User: The target is acylphosphatase from Planctomycetia.

Target sequence: MERLFIRYTGRVQGVGFRVTVADLAADFEVVGRVCNVDDRSVQLEVEGEDEELLRFREAIAHRLHRHIVTAEENWSAIGQASWSDFAVAQDKRL

Starting nanobody, numbered sequentially along the chain: QVQLVESGGGLVQAGGSLRLSCAASESISSFLFMGWFRQAPGPEREFVATISIDDGITYYRNSVKGRFTISRDNAKNTVYLQMNNMKPEDTAVYYCAALLGRGGSYSHSKFYWGQGTQVTVSS

A model of the two together, with the target as the first chain:
């Protein structure tokens, strides 16, 4: 099981980005959280098998590419999931 | 079935450069993306870089951004990773990955992985 962290920059707040990501997540075997960050970015934390995470990320890129300027990604191995579902989370302060 | 063959790995001194290639047995225009992961001598696999085949959008692990460049040559069915200013922490087995085709949803698209190529950076 893997954990994928992505920070998206661009026109990513106020455009339905988080809701679109959460709607897409329903089609994948993933759990996690997506939220706005006070530096105007969107933060995604998602967990699942590495191939499923790659499919999910590519679905996001395909649907939202016109809004994304950068995507900073970090991957790590994990023993167990941090969440039981996928949801939009409260805004995060840096 | 689709086969991915990596080449270009080897030994390089810190600050040096290597170029990895991943040749596909089929036209890469049928893939959604191709890219690179790496595994160091430890438990963790790391994302390195991907390129979306249709529109050429690239994604990079933050620690390689500005040093590594992913590119494609559709005529040769090949994806490249140009690795510049290499550091000892870049030492790993590098794996090519591809997501094949567009089905109804991305959740059913098929993955392929290469066998890996060793990259070693000496200080």
């Amino acid at each position: 099981m893997e954990r994928l962290f992505i920070r998206y920059t661009g026109r990513v707040q106020g455009v339905g980005f988080r809701v679109t990501v959460a709607d897409l997540a329903a089609d994948f075997e993933v759990v996690g959280r997506v939220c706005n960050v006070d530096d105007r970015s969107v933060q995604l934390e998602v967990e699942g098998e590495d191939e499923e995470l790659l499919r999910f990320r590519e679905a996001i890129a395909h649907r939202l590419h016109r809004h994304i300027v950068t995507a900073e990604e970090n991957w790590s191995a994990i023993g167990q999931a941090s969440w039981s579902d996928f949801a939009v989370a409260q805004d995060k302060r840096l | 079935q689709v086969q991915l063959v990596e080449s270009g790995g080897g030994l390089v001194q810190a600050g040096g450069s290597l170029r990895l290639s991943c040749a596909a047995s089929e036209s890469i225009s049928s893939f959604l993306f191709m890219g690179w992961f790496r595994q160091a001598p430890g438990p963790e696999r790391e994302f390195v870089a991907t390129i979306s085949i249709d529109d050429g959008i690239t994604y990079y692990r933050n620690s390689v951004k500005g040093r590594f460049t992913i590119s494609r040559d559709n005529a040769k069915n090949t994806v490249y990773l140009q690795m510049n200013n290499m550091k000892p922490e870049d030492t790993a087995v590098y794996y090519c990955a591809a997501l094949l085709g567009r089905g109804g949803s991305y959740s059913h698209s098929k993955f392929y992985w290469g066998q890996g190529t060793q990259v070693t950076v000496s200080s």

Reply: Every structure and binding effect discussed here is a computational prediction, not a measurement.

User: What does S107D, in the nanobody's CDR3, do?

Reply: It is expected to hurt. Ser107 hydrogen-bonds to the backbone of target Asp27 and rests against that residue and Phe28. With aspartate, no reliable pose emerges, possibly because its negative charge is repelled by Asp27. The start remains the working design.

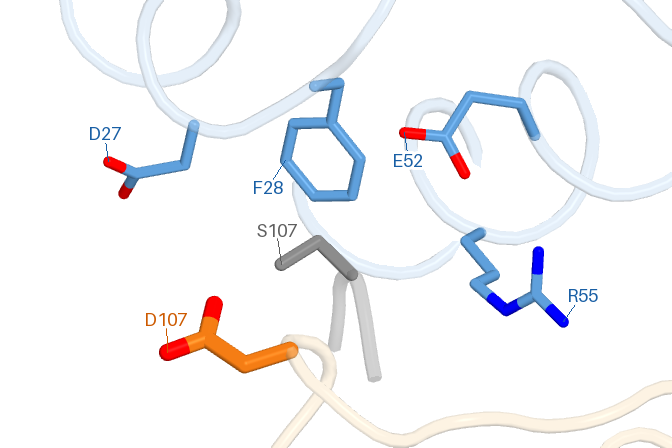
S107D near target Asp27, Phe28 and Arg55, with the old side chain gray, the new one orange and target residues blue. These views use one predicted model apiece and draw its polar contacts as dashes; only those that persist from model to model count as bonds in the text.

User: And Y59F, in CDR2?

Reply: The variant is predicted to bind better and becomes the working design. Tyr59 lies against target Ala61 and Ala71, whereas phenylalanine meets Ala61 and Ile68. Dropping the hydroxyl while keeping the ring plausibly suits these nonpolar neighbors.

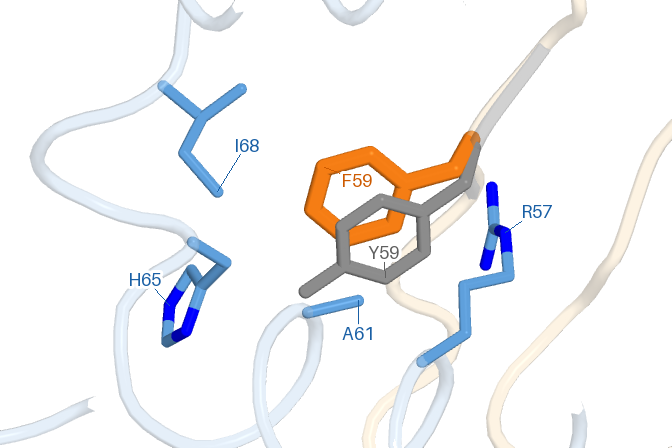
Y59F with target Arg57, Ala61, His65 and Ile68.

User: How about L32V in CDR1 together with S109G in CDR3?

Reply: The calculation favors the pair, and both carry forward. Binder position 32 has no lasting target contact either way. Position 109 hydrogen-bonds to target Arg55 through its backbone, which glycine preserves. Elsewhere, target His62 gains a hydrogen bond from binder Asp55 and contact with Phe59. Neither replacement can be credited alone.

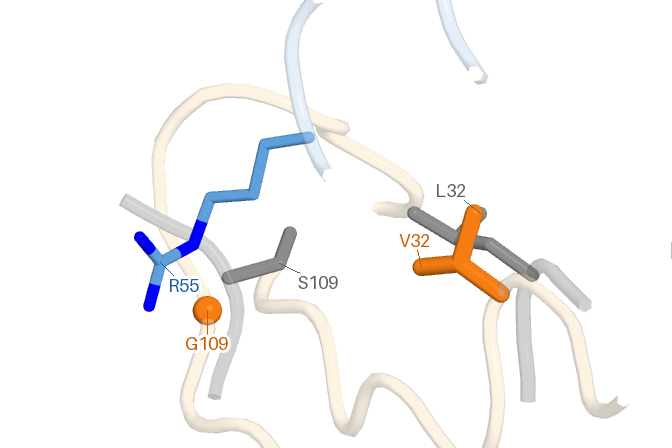
L32V and S109G, with target Arg55.

User: What if the next step combines F59W and S107V?

Reply: That underperforms in silico, so both are dropped. Binder Phe59 touches target Ala61, His62 and His65; the larger tryptophan keeps Ala61 but trades the histidines for Ile68 and Ala71. Val107 sits against target Asp27 and Phe28, as serine does. Losing the histidines may matter, but the two effects cannot be separated.

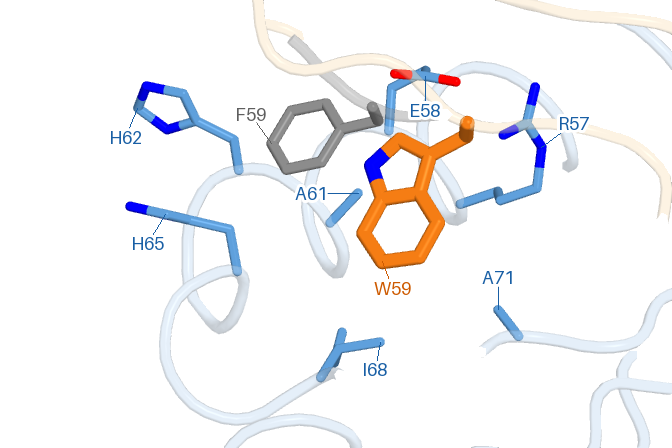
F59W amid target residues including Ala61, His62, His65, Ile68 and Ala71.

User: T50K in CDR2, with Y106L in CDR3?

Reply: This variant is predicted to bind far worse and is set aside. In the working design, Thr50 touches and hydrogen-bonds to target Glu58, while Tyr106 spreads across Phe28, Glu58, Ala59 and His62. The variant has no dependable pose. Lysine may be too long for its site, or leucine too small to cover the tyrosine's patch.

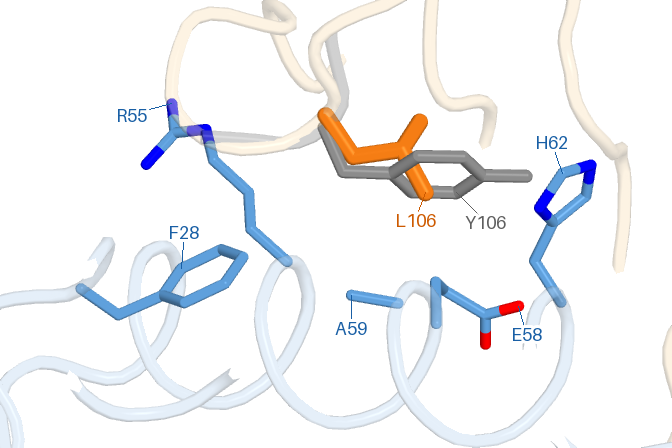
Y106L with target Phe28, Arg55, Glu58, Ala59 and His62.

User: How do T50L and S107P fare?

Reply: They are strongly disfavored by the calculation, which cannot place the binder with confidence, and neither is kept. Leucine lacks the hydroxyl that Thr50 offers target Glu58, and proline constrains the CDR3 backbone beside target Asp27 and Phe28. Either could be responsible.

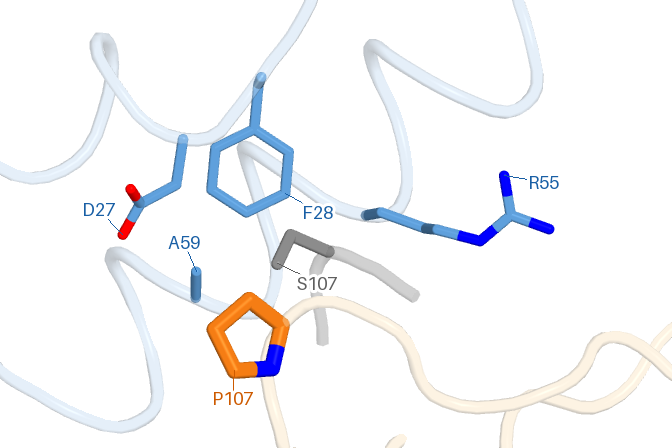
S107P with target Asp27, Phe28, Arg55 and Ala59.

User: What about L99I in CDR3?

Reply: It is expected to hurt a great deal, so leucine stays. Leu99 leans on target Arg55, and the isoleucine variant finds no convincing pose. The two side chains are equally large and both hydrophobic, which suggests that shape matters here: isoleucine branches closer to the backbone.

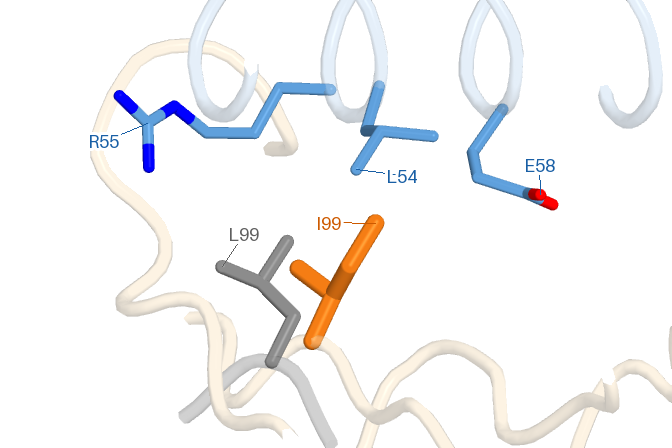
L99I with target Leu54, Arg55 and Glu58.

User: And T50Y by itself?

Reply: Predicted binding is worse, and threonine stays. Tyr50 gives up target Glu58, reaching Leu54 and Arg57 and hydrogen-bonding to Arg57 and Glu73. The binder shifts, bringing its Val32, Phe33 and Phe37 onto target Glu58, Leu54 and Asp50, respectively. However, binder Asp55 loses target His62, Ile57 loses His65, and Phe47 loses Arg57. The bulky ring seems to make its bonds at the expense of the surrounding fit.

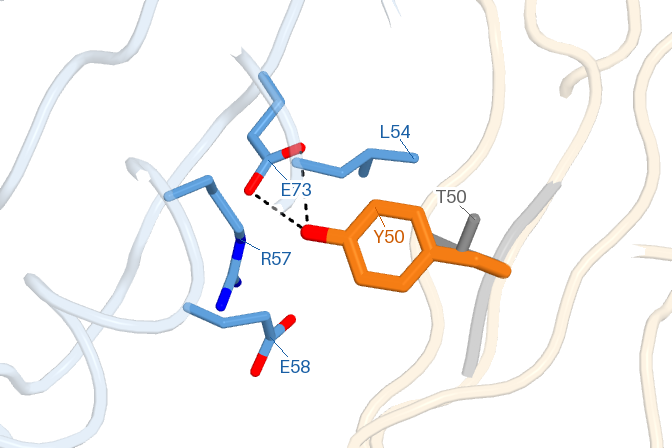
T50Y with target Leu54, Arg57, Glu58 and Glu73.

User: What happens with Y106N?

Reply: It underperforms badly in silico and is discarded. Where tyrosine covers target Phe28, Glu58, Ala59 and His62, asparagine holds no steady contact. The pose moves, and new contacts from binder Val32, Phe33 and Phe47 come with the loss of hydrogen bonds to target Glu58 and His62. A short polar side chain apparently cannot replace the ring's broad surface.

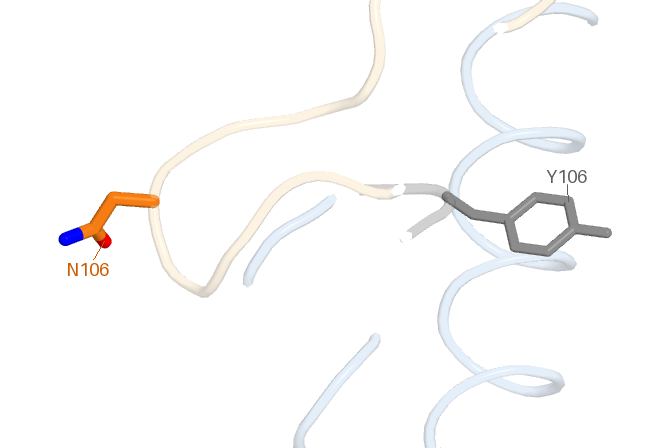
Y106N, with no target residue close enough to draw.

User: Suppose the step is T50D plus L99D?

Reply: The calculation heavily disfavors it, and the working design stands. No trustworthy pose results. One aspartate puts a negative charge where Thr50 bonds to target Glu58, inviting repulsion. The other removes the hydrophobic surface that Leu99 lays against target Arg55. How much each costs is unknown.

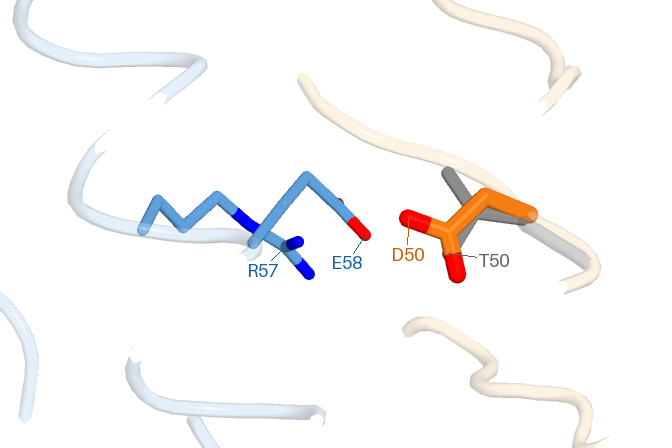
T50D with target Arg57 and Glu58.

User: What does S52V do in CDR2?

Reply: It is expected to help and joins the working design. Ser52 only grazes target His62, while valine settles against it, probably because its methyl groups fill a small gap beside the ring. The gain comes despite binder Asn62 losing touch with target Thr70.

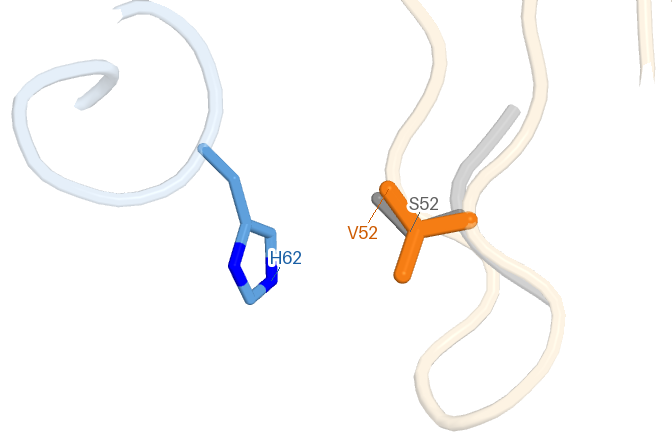
S52V with target His62.

User: And F33H, in CDR1?

Reply: Binding is predicted to be much worse, so it is not adopted. Phe33 rests on target Glu58, and with histidine the pose becomes uncertain. Although glutamate is charged, its side chain has a nonpolar stem, which may suit a hydrophobic partner better than a polar ring.

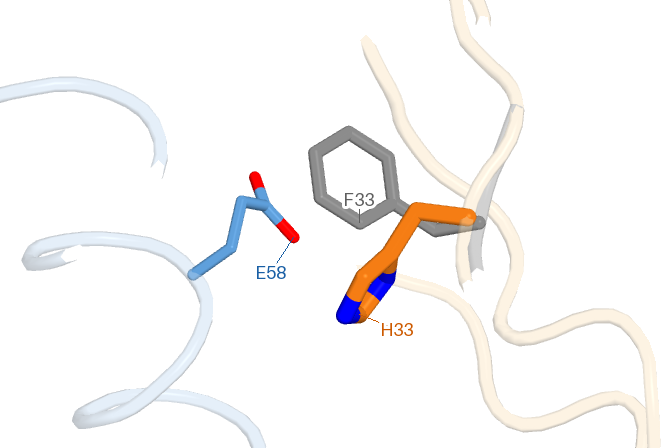
F33H with target Glu58.

User: How does G101L in CDR3 turn out?

Reply: It falls far short of the working design in silico, and glycine stays. Neither residue keeps a target contact, yet the pose shifts, parting binder Thr50 from target Glu58 and Val52 from His62. The effect looks indirect: the loop may need glycine's flexibility or lack room for a side chain.

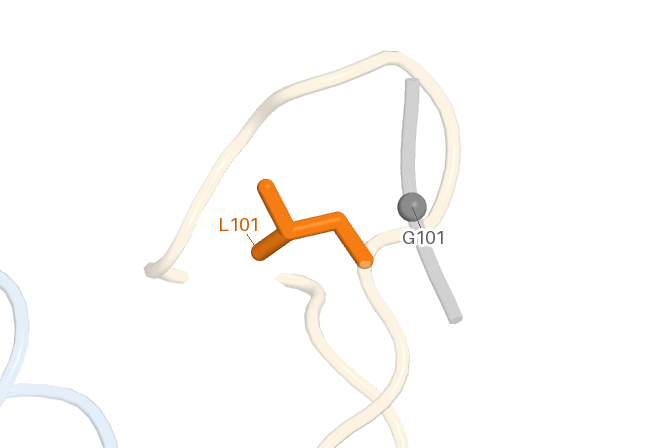
G101L, with no target residue within drawing range.

User: What about S107V with F111N, both in CDR3?

Reply: Together they are expected to hurt severely, and both are left behind. Ser107 touches target Asp27 and Phe28, and Phe111 spans Glu51, Leu54 and Arg55; the variant cannot be placed reliably. Losing the ring over hydrophobic Leu54 is a plausible cause, but Val107 also appears in an earlier disfavored pair and may contribute.

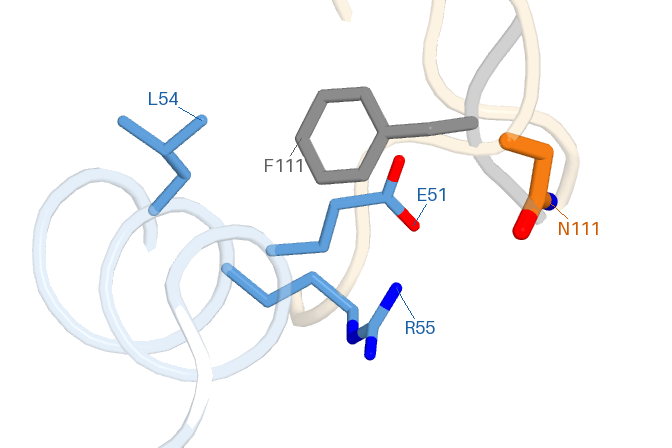
F111N with target Glu51, Leu54 and Arg55.

User: And F33L in CDR1 with L100E in CDR3?

Reply: This pair outperforms the working design in silico and takes its place. Leu33 keeps the contact with target Glu58, consistent with a nonpolar preference there, while binder position 100 makes no steady contact before or after. The pose shifts: binder Val32 reaches target Glu58, Phe37 meets Asp50, and Glu44 hydrogen-bonds to the backbone of Met1. Binder Thr50 lets go of Glu58, so that bond appears dispensable, and Phe47 leaves Arg57. The gain cannot be assigned to one replacement.

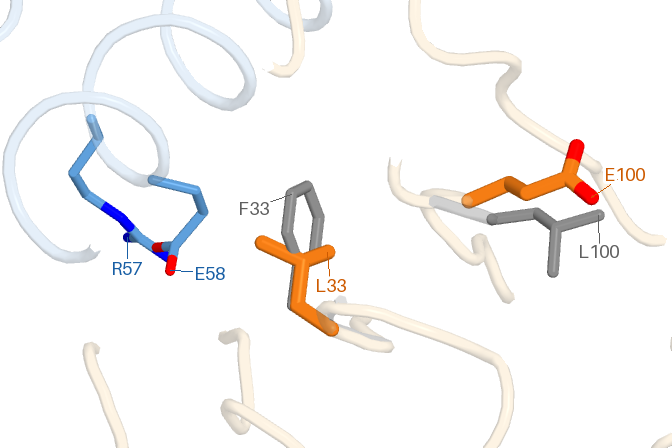
F33L and L100E, with target Arg57 and Glu58.

User: What comes of F59I in CDR2 and L99R in CDR3?

Reply: The combination is predicted to bind far worse, with no credible pose, and is not retained. Binder Phe59 now lies against target Arg57 and Glu73, and isoleucine lacks its flat face. Arginine in place of Leu99 would bring a positive charge up to target Arg55. Either or both may explain the loss.

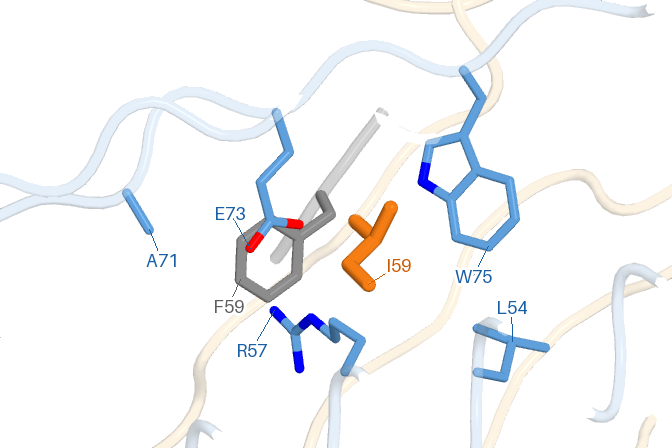
F59I with target Leu54, Arg57, Ala71, Glu73 and Trp75.

User: And G103D, in CDR3?

Reply: The calculation is essentially neutral on it, so the working design is unchanged. Neither glycine nor aspartate holds a target contact here, and a new touch between binder Leu33 and target Leu54 brings no clear benefit. This position may simply have room for a side chain.

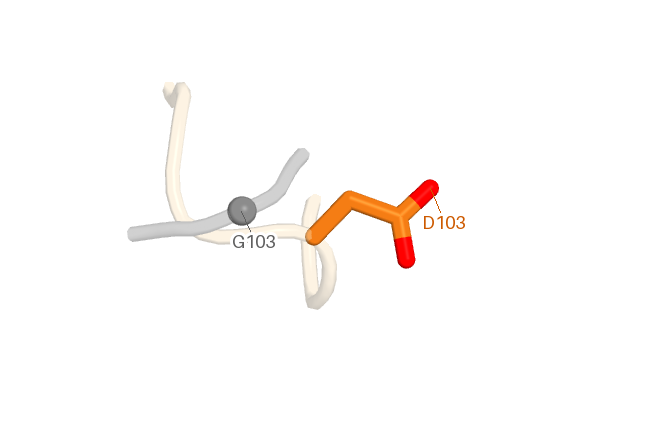
G103D, with no target residue near enough to show.

User: Which design is best overall?

Reply: The one carrying L32V, F33L, S52V, Y59F, L100E and S109G. It is predicted to bind far better than the start, with a confidently modelled interface.

Its sequence is: QVQLVESGGGLVQAGGSLRLSCAASESISSFVLMGWFRQAPGPEREFVATIVIDDGITFYRNSVKGRFTISRDNAKNTVYLQMNNMKPEDTAVYYCAALEGRGGSYSHGKFYWGQGTQVTVSS

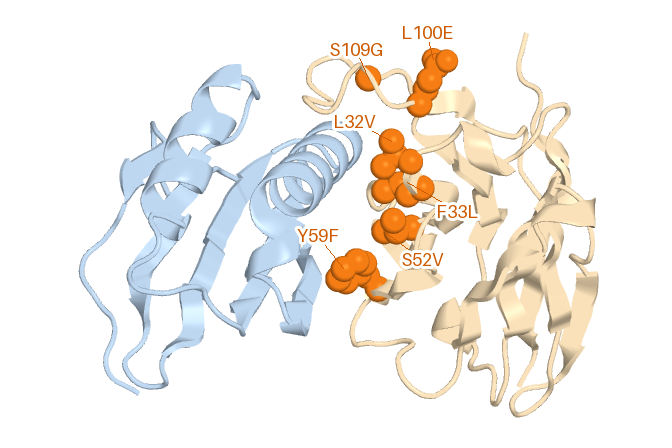
The final complex, with the target pale blue, the binder pale orange and side chains that differ from the start as orange spheres.

User: So what does this target want from a binder?

Reply: The predictions favor nonpolar and aromatic side chains laid along the target helix from Asp50 to His62, despite its many charges. In CDR3, that means Tyr106's broad ring over target Glu58, Ala59 and His62, Leu99 against Arg55, and probably Phe111 across Glu51, Leu54 and Arg55. Small, uncharged Ser107 suits target Asp27 and Phe28, while Gly109 needs only its backbone to bond with Arg55.

In the other loops, nonpolar Val32 and Leu33 cover target Glu58, and compact Thr50 touches Leu54 and hydrogen-bonds to Arg57. Phenylalanine is favored over tyrosine at binder position 59, and valine over serine at 52, though both gains arise in earlier poses and Val52 is no longer among the final contacts.

The framework also takes part, though no step varies it. Binder Phe37 covers target Asp50 and Leu54, and Phe47 meets Trp75. Binder Arg45 and Arg61 form salt bridges with target Asp50 and Glu2, while Glu44, Asn62 and Trp113 hydrogen-bond to target Met1, Asn74 and Glu51, respectively.

Single replacements in the binder argue against aspartate at 107, a short polar residue at 106, isoleucine at 99, histidine at 33 and a bulky ring at 50. They also argue against leucine in place of Gly101, which seems to support the predicted fit without touching the target.